# Mutational analysis of a nanobody against a GNAT family acetyltransferase

The target was a GNAT family acetyltransferase from Pseudomonadota.

Target sequence: MRVADHCLAVADLWVMSDDDDHAVAFMGLTDNSIDSLFVSPAHAGKGIGRQLVEHARSLAGPLMVDVNEQNLPAVGFYGRLGFRVTGQSERDNDGRPHPLLHMAMV

Starting nanobody, numbered sequentially along the chain: EVKLVESGGGLVQPGGSLRLSCAASGSISRFLLMGWYRQTPGKQRDLVADILIVGKISYGDSVKGRFTISRDNTKNTVYLQMNSLKPEDTAVYYCYGYLKGGEEYWGQGTQVTVSS

A model of the two together, with the target as the first chain:
């Protein structure tokens, strides 16, 4: 599998592709902040999310992410990768009442 | 407020074709990924196809070669052309969207029925 950077107006995307150039996962990264992480369901449970996060760390150093506090699977995933909660916001980045946990690598 | 609205479902004979459309409203941000899932009663939703904002596409194994996904990034709209339909393609088809920031959106679903 290969990881490639796509610099877009809306995001700096790192896309992991298979040998047929099909995207299996992608990550949005701004400076050291992960703003998106998606793994195709067909490739779930293969450590792909971890590989992308490790790639981001190699590029940007210790990372940060904001996660909806109700998204327990995502909170668990980042916790297993060495992120811990450093704060909370009652509203998301668009001002909606969707509380976020701020998480950072220690 | 972001909503996804599907259209184009219906009843079709085996071997027929349908085109599904899904339009997003309330576009403060563009979706990084849009796609289609389907669900039959008693089963989990399965990926049918998705398309990344950069144009990369994935298909579920059972639809490769028969279905074609496309998107219009300027309208936050995704399409699914379904050809050579089989009775096993009968399902509720859900539009899916993934926004920058990690939020996921689902449409209410549109029924596709392929009668044998």
């Amino acid at each position: 599998m290969r990881v490639a950077d796509h610099c877009l107006a809306v995001a700096d995307l790192w896309v992991m592709s298979d040998d047929d150039d099909h995207a299996v996962a992608f990550m949005g990264l701004t400076d050291n902040s992960i703003d998106s992480l998606f793994v195709s369901p067909a490739h779930a449970g293969k450590g792909i999310g971890r590989q992308l996060v490790e790639h981001a760390r190699s590029l940007a150093g210790p990372l940060m992410v904001d996660v909806n506090e109700q998204n327990l699977p995502a909170v668990g995933f980042y916790g297993r990768l060495g992120f811990r909660v450093t704060g909370q916001s009652e509203r998301d980045n668009d001002g909606r009442p969707h509380p976020l946990l701020h998480m950072a690598m220690v | 407020e972001v909503k996804l609205v599907e259209s184009g479902g219906g009843l079709v004979q085996p071997g027929g074709s349908l085109r599904l459309s899904c339009a997003a409203s309330g576009s403060i941000s563009r979706f990084l990924l849009m796609g289609w899932y389907r669900q039959t009663p008693g089963k989990q939703r399965d990926l049918v196809a998705d398309i990344l904002i950069v144009g990369k596409i994935s298909y579920g194994d059972s639809v490769k070669g028969r279905f074609t996904i496309s998107r219009d990034n300027t309208k936050n709209t995704v399409y699914l052309q379904m050809n050579s339909l089989k009775p096993e393609d009968t399902a509720v088809y859900y539009c899916y969207g993934y926004l920058k920031g990690g939020e996921e959106y689902w449409g209410q679903g549109t029924q596709v029925t392929v009668s044998s």

All structures and binding effects described here were computed, and none was measured experimentally.

## Trial 1: Val54→Ala/Gly102→Asp

The double mutation Val54→Ala/Gly102→Asp was predicted to be severely damaging, and the variant had no reliable binding pose. In the starting nanobody, Val54 of CDR2 rested against target His6 and Leu8, while Gly102 of CDR3 only grazed target Asp35 and Ser36. Alanine may have been too short to fill the first site, and aspartate may have been repelled by Asp35 at the second. The two effects could not be separated.

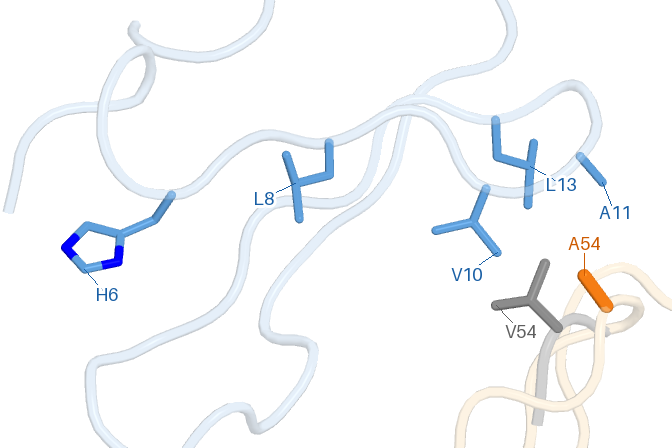
Val54→Ala near target His6 and Leu8, with the old side chain in gray, the new one in orange and target residues in blue. Dashes in these pictures mark polar contacts in a single prediction; the description keeps to bonds found in a majority of the models.

## Trial 2: Leu32→Ser/Glu103→Tyr

Leu32→Ser/Glu103→Tyr scored far below the parent sequence, with no dependable model of the complex. Leu32 of CDR1 had covered target Phe26. Glu103 of CDR3, although close to the like-charged target Asp92, had formed a salt bridge with target Arg96 and a hydrogen bond with His98. The mutations removed both a hydrophobic side chain and a complementary charge, and either loss could have been responsible.

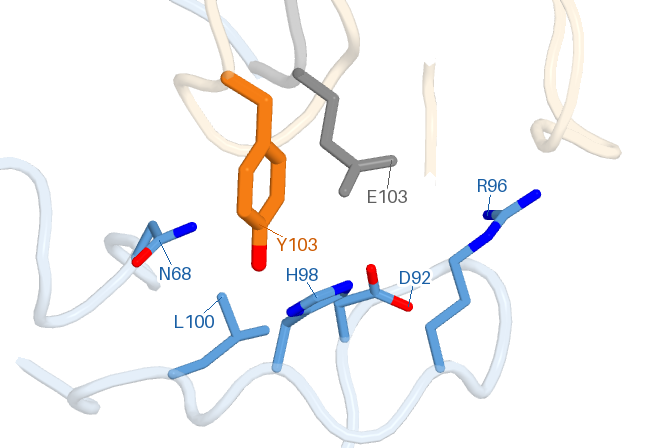
Glu103→Tyr beside target Asp92, Arg96 and His98.

## Trial 3: Tyr98→Ile

By the model, Tyr98→Ile made the nanobody much less likely to bind. Tyr98 of CDR3 had lain against target Phe26, Ser36 and Phe38 and hydrogen-bonded to the backbone of Leu37. The variant could not be placed with confidence. Isoleucine is hydrophobic but branched and nonplanar, so this phenylalanine-lined surface probably needed the reach and flat face of an aromatic ring.

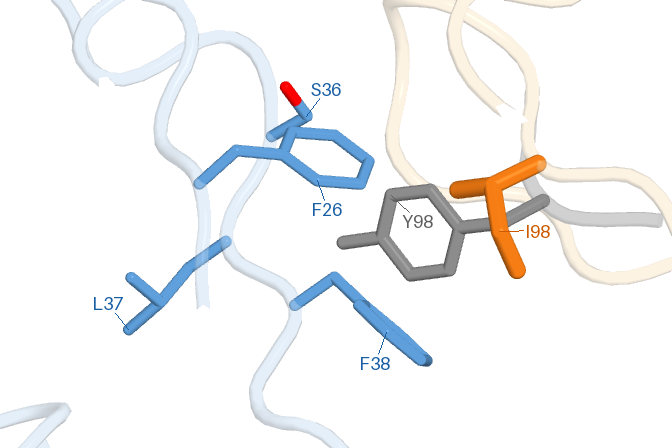
Tyr98→Ile among target Phe26, Ser36, Leu37 and Phe38.

## Trial 4: Leu33→Glu/Gly102→Asn

The variant carrying Leu33→Glu/Gly102→Asn came out far behind in the prediction and lacked a well-defined pose. Leu33 of CDR1 had contacted target Phe26 and Phe38, where burying a carboxylate would be expected to be costly. Asparagine also added bulk where nanobody Gly102 skimmed target Asp35 and Ser36, so the result could not be assigned to position 33 alone.

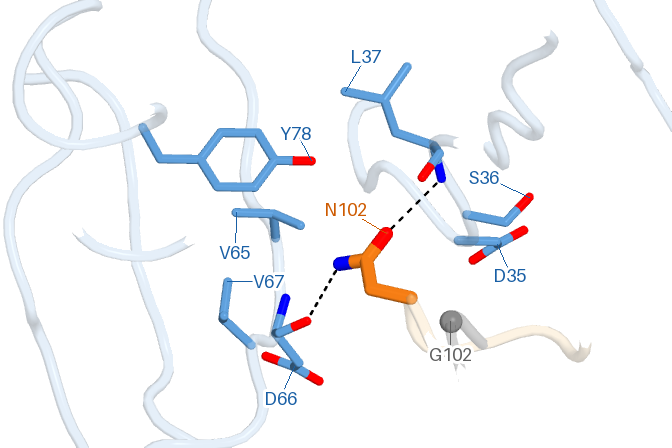
Gly102→Asn near target Asp35, Ser36 and Leu37.

## Trial 5: Leu32→Thr/Tyr98→Phe

Leu32→Thr/Tyr98→Phe was predicted to be highly damaging, and no trustworthy pose emerged. Both nanobody residues had touched target Phe26. Threonine offered less hydrophobic surface than leucine, whereas phenylalanine kept the ring at position 98 but lacked the hydroxyl able to bond to the target Leu37 backbone. This trial alone did not show which change mattered.

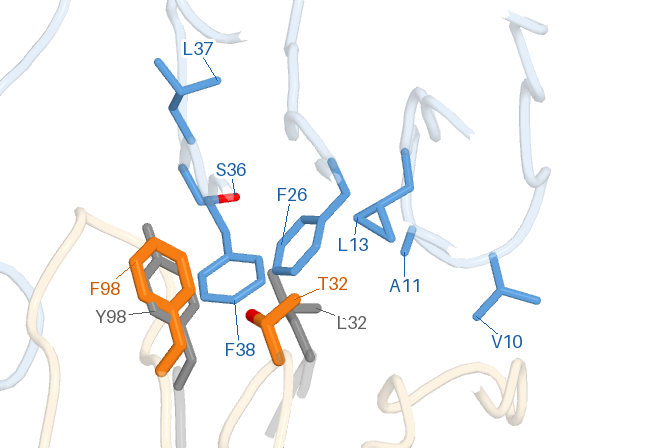
Tyr98→Phe and Leu32→Thr around target Leu13, Phe26 and Phe38.

## Trial 6: Asp50→Asn

The conservative CDR2 mutation Asp50→Asn scored far below the parent sequence and left the binding pose uncertain. Asp50 had no persistent contact with the target, so the contacts did not explain this result. Its charge may have helped to organize the nanobody's own binding surface.

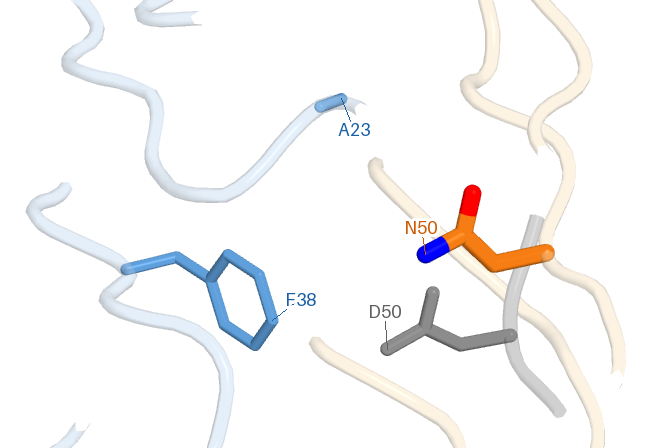
Asp50→Asn with target Ala23 and Phe38.

## Trial 7: Leu52→Trp

With Leu52→Trp, the nanobody was far less likely to bind, according to the model. Leu52 of CDR2 had fitted against Val15 and Phe26 on the target's strands, and no credible pose was found once it was replaced. Tryptophan retained hydrophobic character, which suggested that its large, rigid indole exceeded the available space.

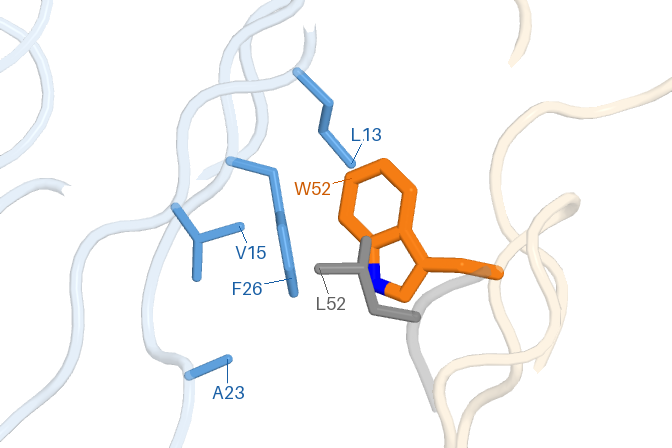
Leu52→Trp facing target Leu13, Val15, Ala23 and Phe26.

## Trial 8: Gly101→Thr

Gly101→Thr fell far behind in the prediction, again without a reliable pose. The backbone of Gly101 in CDR3 had hydrogen-bonded to the backbone of target Asp35 and to Ser36. Threonine branches immediately next to the main chain and may have disturbed this close approach without reaching any compensating contact.

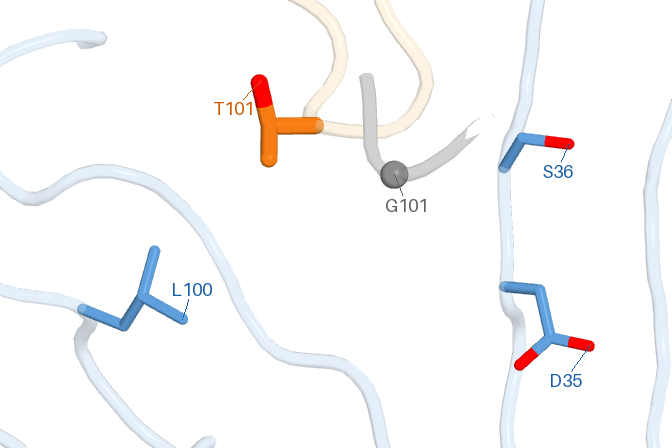
Gly101→Thr next to target Asp35, Ser36 and Leu100.

## Trial 9: Lys100→Arg/Gly101→Tyr

Lys100→Arg/Gly101→Tyr was predicted to be advantageous, and the variant became the parent sequence. Lys100 of CDR3 had leaned on target Asp35 and hydrogen-bonded to the Val10 backbone, whereas Arg100 formed a salt bridge with Asp35. Tyr101 kept the backbone pairing with Asp35 and gave up the bond to Ser36. It added a backbone pairing with target Asn68, a hydrogen bond to Asn93 and packing against Asp35, Asp66, Val67 and Leu100.

Elsewhere, the nanobody's Gly102 backbone gained a hydrogen bond to target Asn71, and its Tyr105 lost one to target Arg96. Position 101 evidently did not require glycine, and a ring may have reached surface that threonine could not. Neither mutation was tested alone, so the gain belonged to the pair.

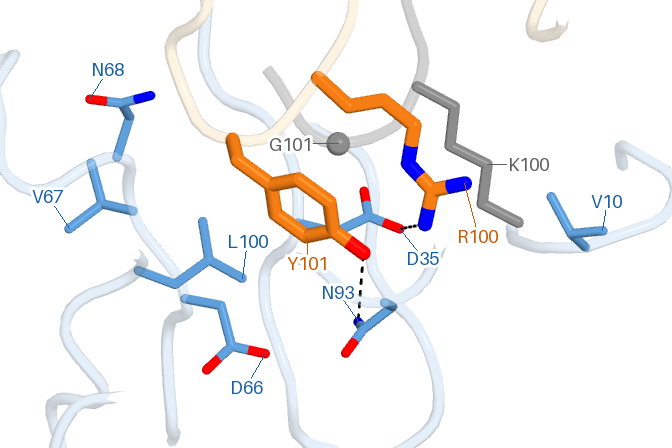
Gly101→Tyr and Lys100→Arg near target Asp35, Asp66, Val67, Asn68, Asn93 and Leu100.

## Trial 10: Ser29→Asp/Ser58→Arg

Ser29→Asp/Ser58→Arg scored below the new parent sequence and was not retained. In CDR1, Ser29 had hydrogen-bonded to target Asp94. Asp29 instead placed a like charge beside that residue, although it formed a salt bridge with target Arg96. In CDR2, Arg58 preserved the serine's contacts with target His22 and the Ala23 backbone and added a hydrogen bond to Ser40.

Nanobody Tyr101 gained packing on target Asn93, while Lys56 lost its hydrogen bond to target Ser17. That loss and the repulsion near Asp94 may have outweighed the new interactions.

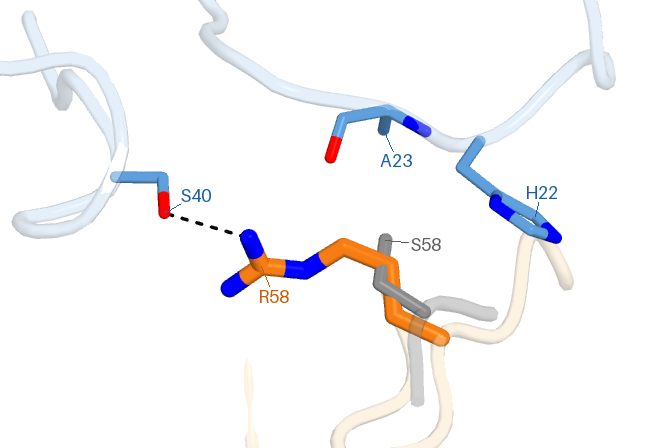
Ser58→Arg near target His22, Ala23 and Ser40.

## Trial 11: Leu33→Met/Leu52→Val

Leu33→Met/Leu52→Val was predicted to be tolerated, scoring about level with the parent sequence, which was kept. Met33 covered target Phe26 and Phe38 as leucine had. The shorter Val52 still reached Phe26 but no longer touched Val15, and nanobody Tyr98 picked up a contact with target Leu37. These positions appeared to accept modest changes in shape when the side chains remained nonpolar and were not greatly enlarged.

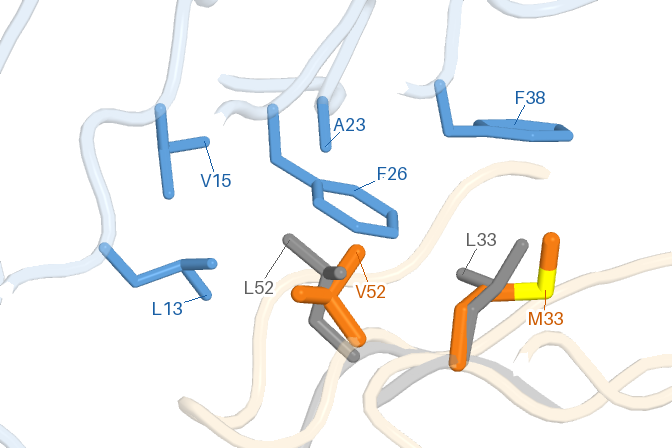
Leu52→Val and Leu33→Met over target Val15, Phe26 and Phe38.

## Trial 12: Arg30→Gln

Arg30→Gln came out ahead in the prediction and was carried forward. Neither arginine nor glutamine at this CDR1 position made a lasting target contact, and the only gain was packing of nanobody Tyr101 against target Asn93. The contacts therefore offered little explanation, although an indirect effect on loop conformation or overall charge was possible.

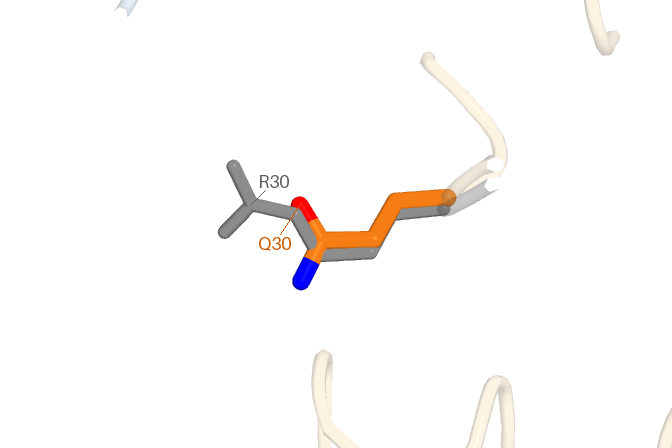
Arg30→Gln, with no target residue close enough to be drawn.

## Trial 13: Gly102→Asn

Introduced alone, Gly102→Asn left the nanobody less likely to bind, by the model, and glycine was retained. The Gly102 backbone had hydrogen-bonded to target Asn71, whereas Asn102 bonded to the backbone of target Leu37. Nanobody Arg100 gained a bond to the target Val10 backbone, but target Asn68 lost both its backbone pairing with Tyr101 and its packing with Glu103. Accommodating a side chain probably shifted CDR3 away from Asn68 and Asn71.

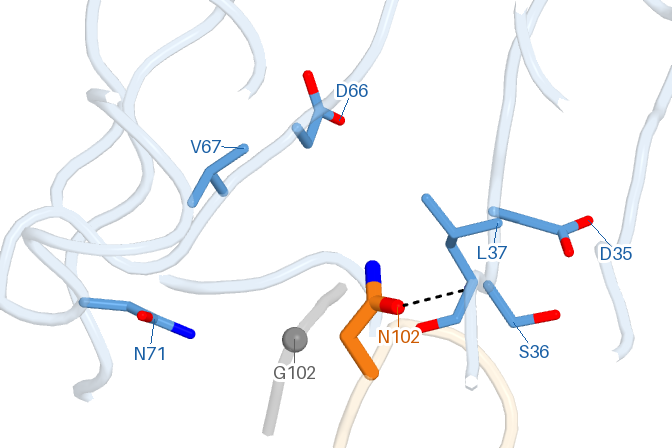
Gly102→Asn among target Asp35, Ser36, Leu37 and Asn71.

## Trial 14: Leu32→Tyr/Val54→Ile

The combination Leu32→Tyr/Val54→Ile was predicted to be severely damaging and yielded no convincing pose. In the parent sequence, Leu32 contacted target Phe26 and Val54 contacted target His6. Both replacements were larger, making crowding a plausible cause. Tyrosine was the greater departure, but its effect was not isolated.

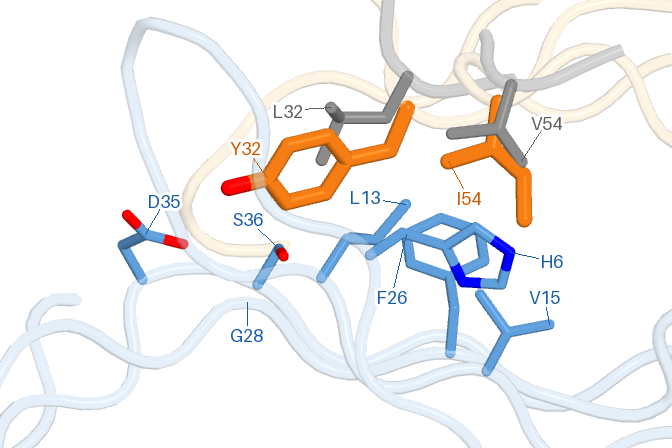
Leu32→Tyr and Val54→Ile, with the variant laid onto the earlier design's pose, near target His6, Leu13 and Phe26.

## Trial 15: Tyr98→Phe

Tyr98→Phe on its own scored above the parent sequence and was adopted. Phe98 remained against target Phe26 and Phe38 but lost the contact with Ser36 and the hydrogen bond to the Leu37 backbone. Nanobody Val54 regained contact with target Leu8, and Arg100 gained a hydrogen bond to the target Val10 backbone and a salt bridge with Asp94.

Given the result with isoleucine, the ring appeared to matter more than the hydroxyl, whose removal may have let the neighboring loops settle. This also cast suspicion on Leu32→Thr in trial 5, although that trial used a different parent sequence.

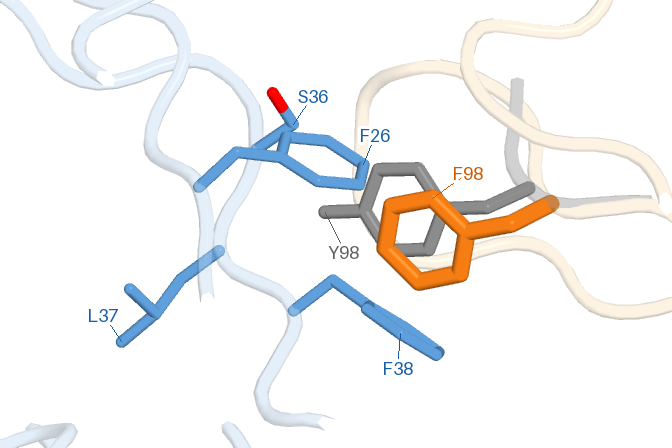
Tyr98→Phe among target Phe26, Ser36, Leu37 and Phe38.

## Trial 16: Leu33→His

The model rated the Leu33→His variant as much less likely to bind and could not settle on a pose. Leu33 had sat against target Phe26 and Phe38. The polar, rigid imidazole was probably a poor match for this nonpolar site, consistent with the earlier variants in which methionine was tolerated and glutamate accompanied a large decline.

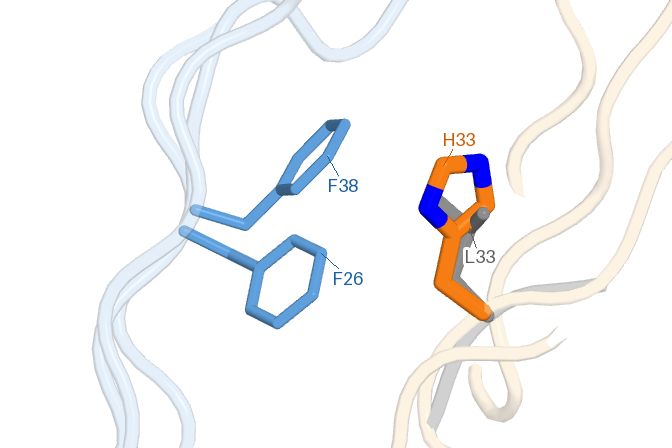
Leu33→His against target Phe26 and Phe38.

## Trial 17: Ile53→Leu

Ile53→Leu came out behind the parent sequence in the prediction and was not kept. Both side chains at this CDR2 position touched target Leu8. Nanobody Ser58 gained contact with target His22, but Val54 lost contact with target Leu8, and Arg100 lost its bond to the target Val10 backbone. Moving the side-chain branch may have altered how the loop was seated.

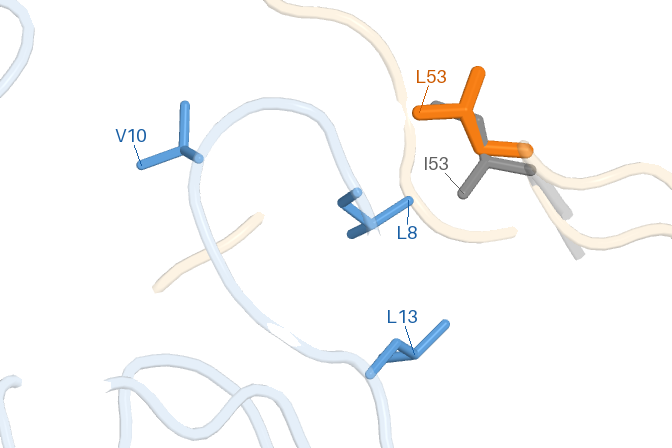
Ile53→Leu beside target Leu8, Val10 and Leu13.

## Final design and requirements of the target

The best design was the variant from trial 15, which carried Arg30→Gln/Tyr98→Phe/Lys100→Arg/Gly101→Tyr. It scored far above the starting nanobody, although its predicted interface was of only moderate confidence.

Final sequence: EVKLVESGGGLVQPGGSLRLSCAASGSISQFLLMGWYRQTPGKQRDLVADILIVGKISYGDSVKGRFTISRDNTKNTVYLQMNSLKPEDTAVYYCYGFLRYGEEYWGQGTQVTVSS

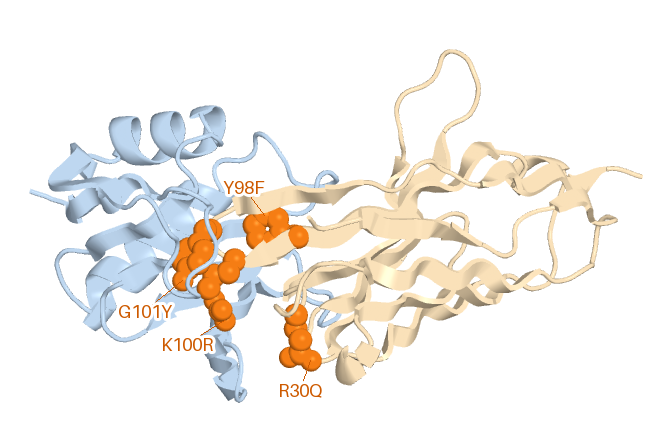
The final complex, with the target in pale blue, the nanobody in pale orange and side chains that differ from the start as orange spheres.

The predictions favored nonpolar coverage of target Phe26 and Phe38, with an aromatic ring at nanobody position 98, preferably phenylalanine, and medium-sized hydrophobic side chains at 32, 33 and 52. Leucine served at all three, and methionine at 33 with valine at 52 was tolerated. Ile53 and Val54 extended this surface to target Leu8 and His6.

In CDR3, the model preferred Arg100 together with Tyr101. Arginine complemented target Asp35 and Asp94, while tyrosine lay against Asp66, Val67 and Leu100 and paired through its backbone with Asp35 and Asn68. Glycine was favored at 102, and Glu103 supplied a negative charge opposite target Arg96. Outside the direct contacts, Asp50 and Gln30 were preferred for reasons that remained unclear.

The predictions argued against a polar residue at 33, isoleucine at 98, tryptophan at 52, threonine at 101, leucine at 53 and asparagine at 50 or 102. Replacing Leu32, Val54 or Glu103, or placing an acid near target Asp94, also appeared unfavorable, but that evidence came only from double mutations.